# Tuning a nanobody against a DUF1902 protein

The starting design is a nanobody of 122 residues, set against a DUF1902 domain-containing protein from Nitrobacteraceae. Its CDR3 loop runs along a target strand, while its framework and CDR2 lie against a neighbouring helix. Every structure and binding outcome here is a computed prediction, untested by experiment.

Target sequence: MTINHPNAKSIWTTIEIDKDGVETVLVVETDLELNAAAPAFDVAKVDALIEAAMKGFATSGGTIDRVHLVPVR

Starting nanobody: QVQLVESGGGLVQPGGSLRLSCAASGRSDYLDSILAMAWFRQAPGQGLEAVATIDSNGDPIYYADSVKGRFTISRDNSKNTLYLQMNSLRAEDTAVYYCAALIDDGGLSYYWGQGTLVTVSS

Residues are numbered sequentially along each chain, without an antibody numbering scheme.

In CDR3, L108 and Y110 form backbone hydrogen bonds with target L69 and V67, respectively. The L108 side chain nestles among target L34, F41 and L69, while Y110 rests on target V46, D47 and I50. Nearby, binder D105 forms a salt bridge with target R66, which binder S109 and Y111 also touch. The nanobody's F40, L48 and W112 cover the helix around target I50 and M54.

Each step makes one or two substitutions in the template, meaning the best design so far.

## Step 1: L102I and D104Q

With L102I and D104Q in CDR3, predicted binding to the target appears enhanced. Binder D104 has no steady partner, whereas Q104 hydrogen bonds to the backbone of target L34 and A36. Meanwhile, L102 leans on target V43, but I102 only grazes target D47. Elsewhere, binder L108 gains contact with target V46, and S109 loses a hydrogen bond to target H68.

Glutamine is longer than aspartate and can donate hydrogen bonds, which plausibly suits this loop's backbone, though the credit cannot be split between the substitutions. Both enter the template.

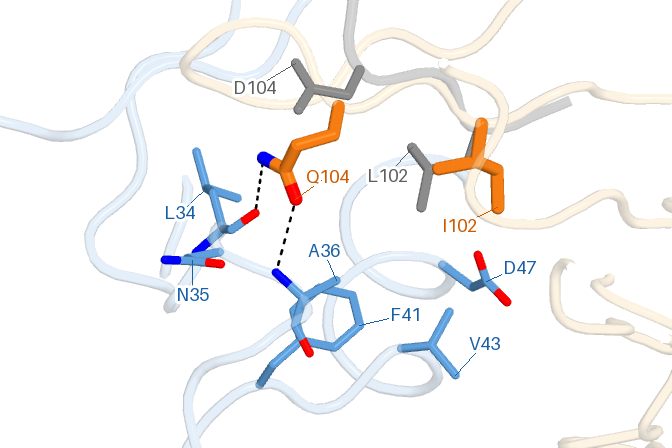
L102I and D104Q, with old side chains in gray, new ones in orange, and target L34, N35, A36, F41, V43 and D47 in blue. The close-ups each come from a single predicted structure, whose polar contacts are dashed; the text goes by what most predictions agree on, which may be fewer bonds.

## Step 2: D59N

In a word, the prediction for D59N is neutral. This CDR2 position makes no lasting contact with the target as either aspartate or asparagine, so its charge seems to matter little. The template keeps D59.

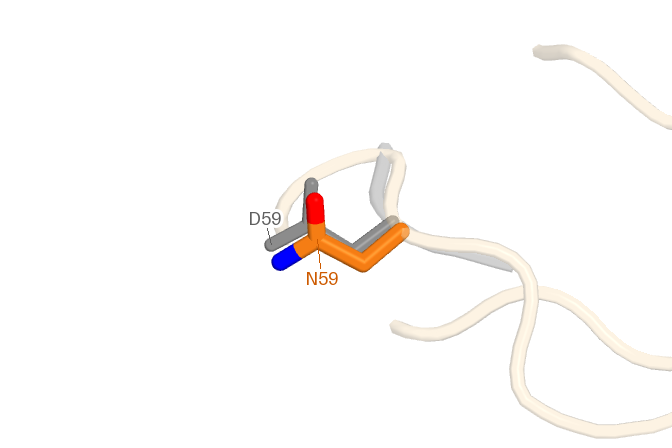
D59N, with no target residue near enough to be drawn.

## Step 3: D105H and S109L

Against the target, the form with D105H and S109L is predicted to perform far worse than the template. Before the change, binder D105 pairs with the charge of target R66 and hydrogen bonds to target H68, while S109 hydrogen bonds to the same arginine.

The variant cannot be placed reliably on the target, so its contacts are unknown. Removing both polar partners of R66 at once is a likely cause. Neither substitution is kept.

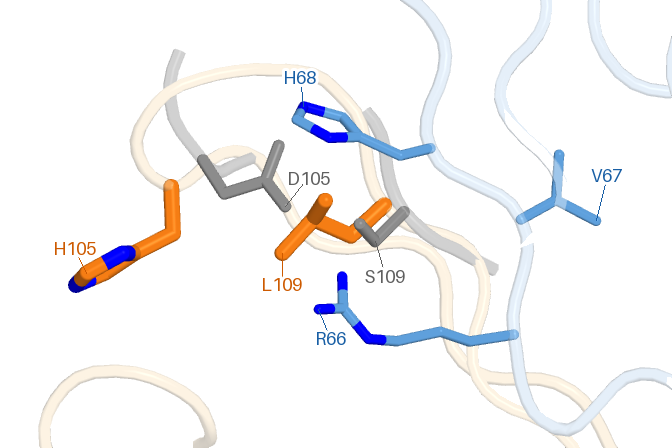
D105H and S109L beside target R66, V67 and H68.

## Step 4: Q104D and D105F

In the presence of Q104D and D105F, modelled binding appears diminished. Returning binder position 104 to aspartate removes the hydrogen bonds to target L34 and A36. F105 cannot form the salt bridge with target R66 and only brushes target H68.

A new salt bridge appears between binder R27 and target D18, apparently without making up the difference. Either CDR3 loss could contribute, and the template stands.

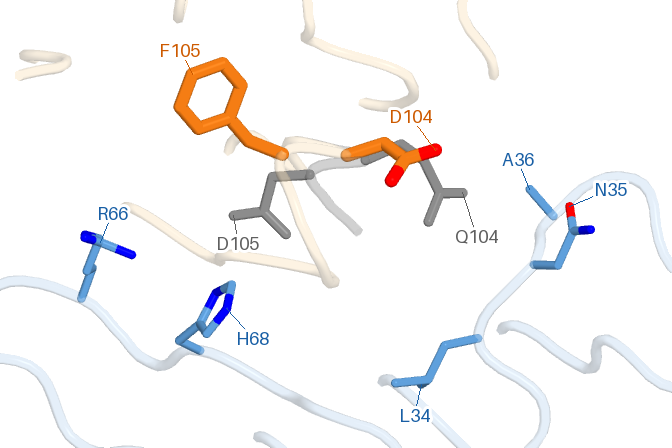
Q104D and D105F with target L34, N35, A36, R66 and H68.

## Step 5: Y30R

One word covers the computed effect of Y30R: neutral. Neither tyrosine nor arginine engages the target steadily from this CDR1 position, so the added positive charge finds no stable partner. Y30 stays.

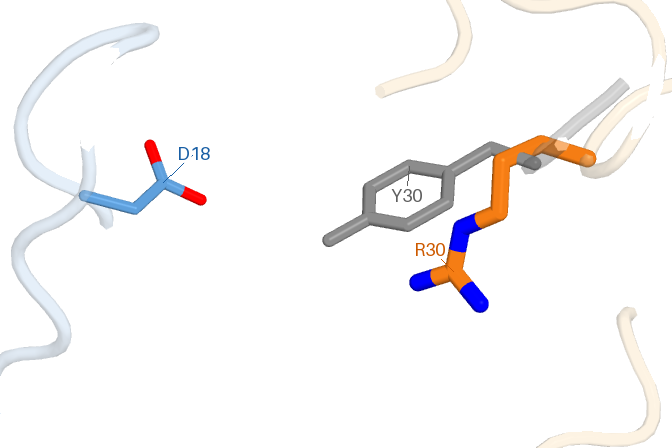
Y30R shown with target D18.

## Step 6: Y30N and D105H

The design carrying Y30N and D105H is expected to bind less well than the template. Binder position 30 is disengaged before and after. H105 gives up the salt bridge to target R66, and the hydrogen bond to target H68 dwindles to a glancing touch.

Binder L108 and S109 pick up hydrogen bonds to that histidine, but nothing replaces the charge pair. This makes D105H the likelier cause, although it is not tested alone. Both substitutions are dropped.

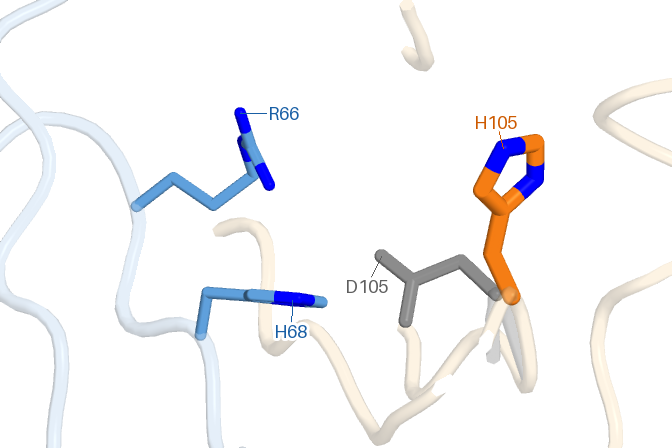
D105H next to target R66 and H68.

## Step 7: Y30L

With Y30L in place, predicted binding appears unaffected. Leucine, like the tyrosine it replaces, has no persistent target contact. Aromatic, charged and aliphatic side chains all fare alike here, suggesting that binder position 30 lies outside the working interface. The template is unchanged.

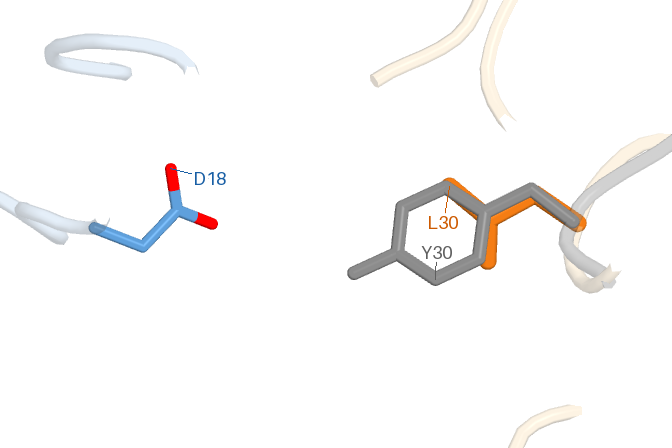
Y30L shown with target D18.

## Step 8: D105F

Summed up in a word, the forecast for D105F alone is worse. The phenyl ring merely skims target H68, where aspartate offers it a hydrogen bond and also pairs with target R66. New hydrogen bonds from binder L108 and S109 to target H68 do not rescue the design.

This substitution isolates position 105, and suggests that hydrophobic bulk is a poor replacement for a negative charge beside arginine. D105 stays.

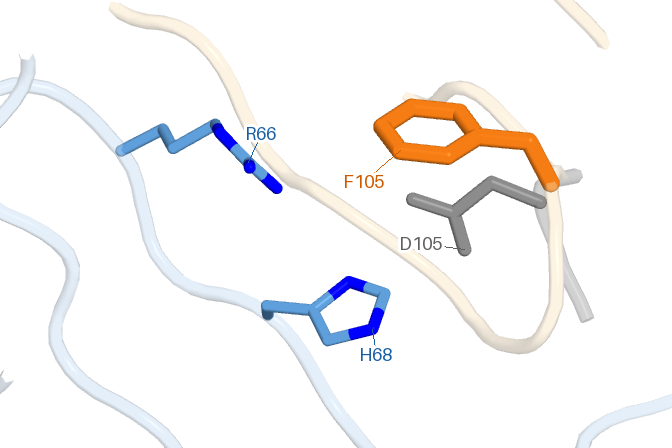
D105F alongside target R66 and H68.

## Step 9: Y111Q

Against the target, the Y111Q form is predicted to perform better than the template. In CDR3, Y111 both lies against target R66 and hydrogen bonds to it. Q111 keeps the close contact but loses the hydrogen bond.

The contacts do not explain the gain. A slimmer, flexible polar side chain may sit more comfortably beside this charged patch, but that is conjecture. Y111Q joins the template.

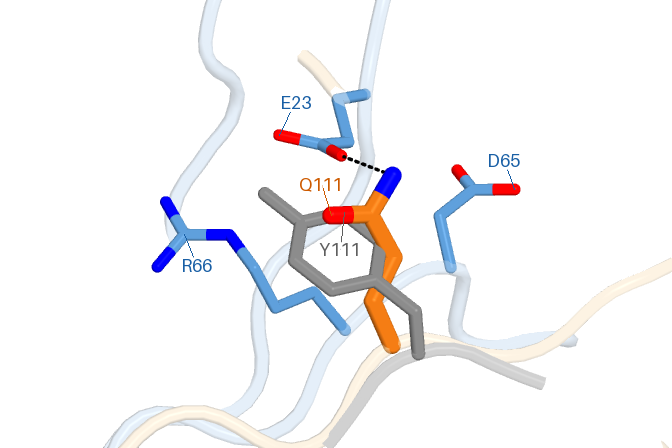
Y111Q with target E23, D65 and R66.

## Step 10: D59N

When D59N is made in the updated template, computed binding appears unchanged. Once again, neither side chain holds on to the target from this part of CDR2, and the substitution is not carried forward.

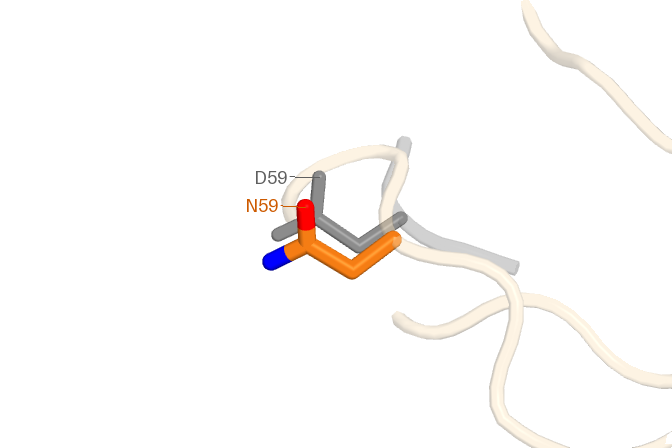
D59N, with no target residue within drawing range.

## Step 11: D105Y and Y110G

The short verdict on D105Y with Y110G is a far worse prediction. Binder Y105 loses the links to target R66 and H68. G110 preserves the backbone hydrogen bond with target V67, but has no ring to cover target V46 and I50 and no hydroxyl to offer target D47.

The nanobody shifts, with its I102 now meeting target D47 and I50. Stripping the tyrosine probably leaves a gap against the helix on top of the lost salt bridge, though the two effects are not separated. Both substitutions are discarded.

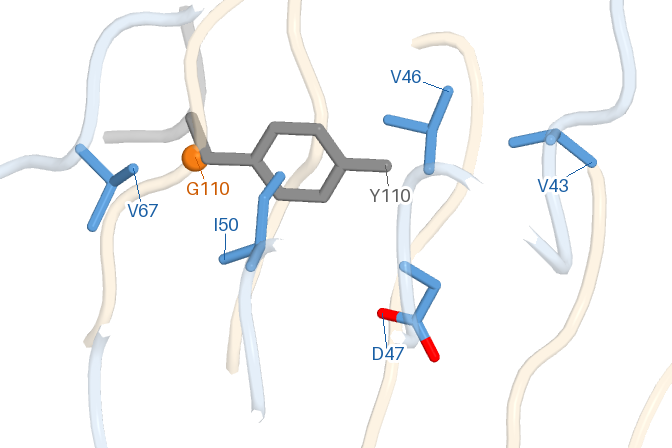
Y110G with target V43, V46, D47, I50 and V67.

## Step 12: D105F

The D105F form, now alongside Q111, is modelled as binding worse than the template. F105 finds no steady partner in place of target R66 and H68. Farther away, binder A50 loses its contacts with target D47 and E51, and binder Y62 parts from target A44. A change at the strand thus seems to loosen contacts on the helix too. The template keeps its aspartate.

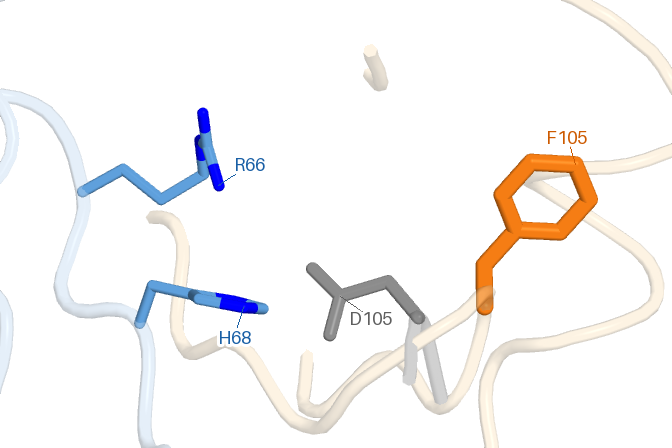
D105F shown with target R66 and H68.

## Step 13: L108H

In the presence of L108H, predicted binding appears greatly diminished. In the template, this CDR3 leucine sits in a hydrophobic pocket lined by target L34, F41, V46 and L69. With histidine, no dependable binding arrangement emerges, leaving no new contacts to inspect.

A flat, polar ring is probably a poor match for these greasy side chains, which offer its nitrogens no hydrogen bonds. L108 is retained.

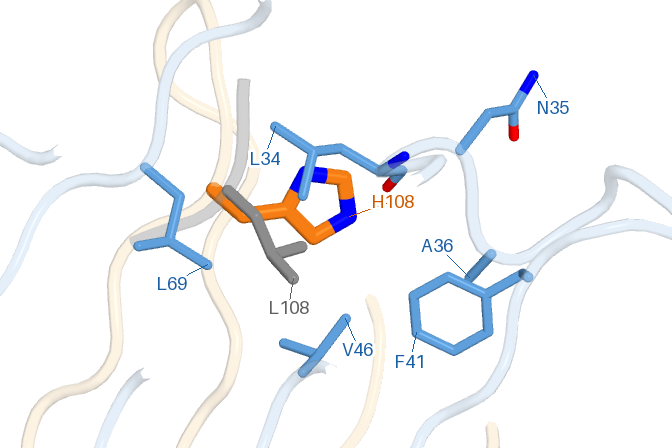
L108H with target L34, N35, A36, F41, V46 and L69.

## Step 14: D105L

In one word, the computed result for D105L is worse. Leucine keeps neither the salt bridge to target R66 nor the hydrogen bond to target H68. Binder L35 gains contact with target F41, but binder A50 and W112 lose contacts on the helix.

Leucine is close to aspartate in shape, so the result points to charge and polarity as what position 105 needs. The template stays as it is.

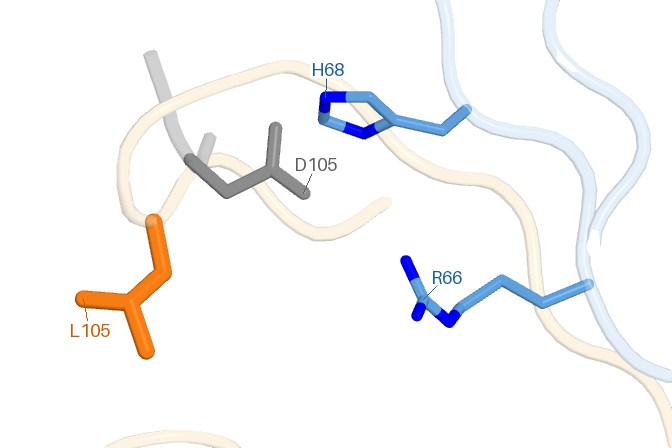
D105L beside target R66 and H68.

## Step 15: L35V

The L35V form is predicted to outperform the template. This CDR1 residue touches target A36 as either leucine or valine. Elsewhere, binder T53 gains contact with target V43, while binder L108 loses its side-chain contact with target L69 but keeps the backbone bond.

The shorter side chain may let the nanobody settle differently, though this exchange of contacts gives no clear reason for the gain. L35V enters the template.

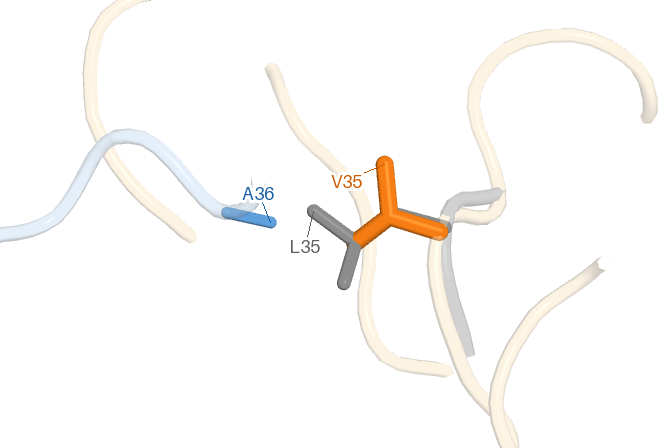
L35V next to target A36.

## Step 16: L108I and S109D

With L108I and S109D together, modelled binding appears sharply reduced. The local contacts do not account for it: I108 touches target L34, F41 and L69 and keeps the backbone pairing, while D109 turns serine's hydrogen bond with target R66 into a salt bridge.

The losses lie farther off, where binder Q1 lets go of target D18 and binder A50 of target D47 and E51. Isoleucine's branching near the backbone, or a second acid close to binder D105, might alter how the nanobody sits. Neither substitution is kept.

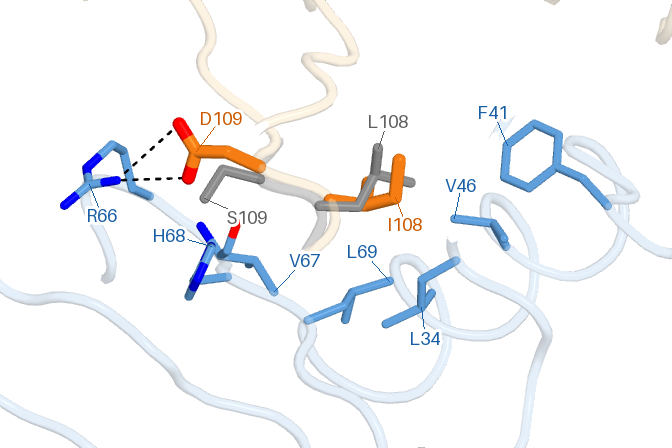
L108I and S109D with target L34, F41, V46, R66, V67, H68 and L69.

## What this target wants from a binder

The best design comes from step 15 and carries L35V, L102I, D104Q and Y111Q. It is predicted to bind far better than the start, with a confidently modelled interface.

Final nanobody: QVQLVESGGGLVQPGGSLRLSCAASGRSDYLDSIVAMAWFRQAPGQGLEAVATIDSNGDPIYYADSVKGRFTISRDNSKNTLYLQMNSLRAEDTAVYYCAAIIQDGGLSYQWGQGTLVTVSS

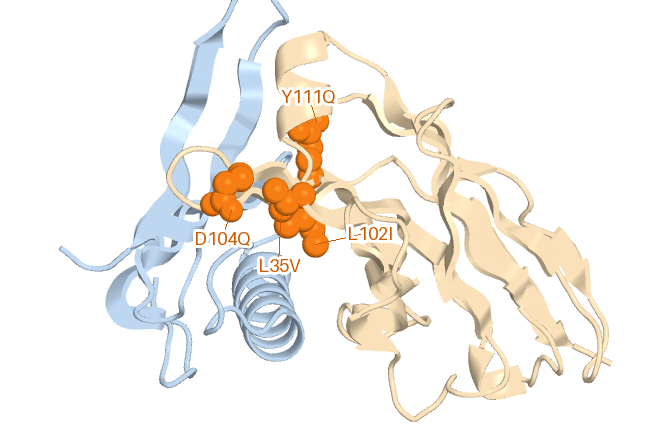
The whole final complex, with the target in pale blue, the binder in pale orange, and the side chains changed by L35V, L102I, D104Q and Y111Q as orange spheres.

The predictions favor a CDR3 that pairs its backbone with target V67 and L69 and anchors itself with large side chains: leucine at 108 against target L34 and F41, and tyrosine at 110 against target V46, D47 and I50. Binder F40, L48 and W112, never varied here, extend the hydrophobic cover over target I50 and M54.

Around target R66 and H68, they favor aspartate at binder position 105, since every variant that replaces it fares worse. Serine at 109 adds a small polar partner, though it is only ever changed in pairs. Glutamine is preferred to tyrosine at 111, and valine to leucine at 35. Glutamine at 104, reaching the target's loop backbone, is favored together with isoleucine at 102. Binder positions 30 and 59 seem indifferent to the single substitutions tried.

The changes to avoid, by these predictions, are removing the acid at 105 and putting histidine in the pocket at 108, along with the pairs D105H with S109L, D105Y with Y110G, and L108I with S109D. That last pair shows that a new salt bridge does not guarantee better predicted binding: the favored design holds the target's strand, pocket and helix at the same time.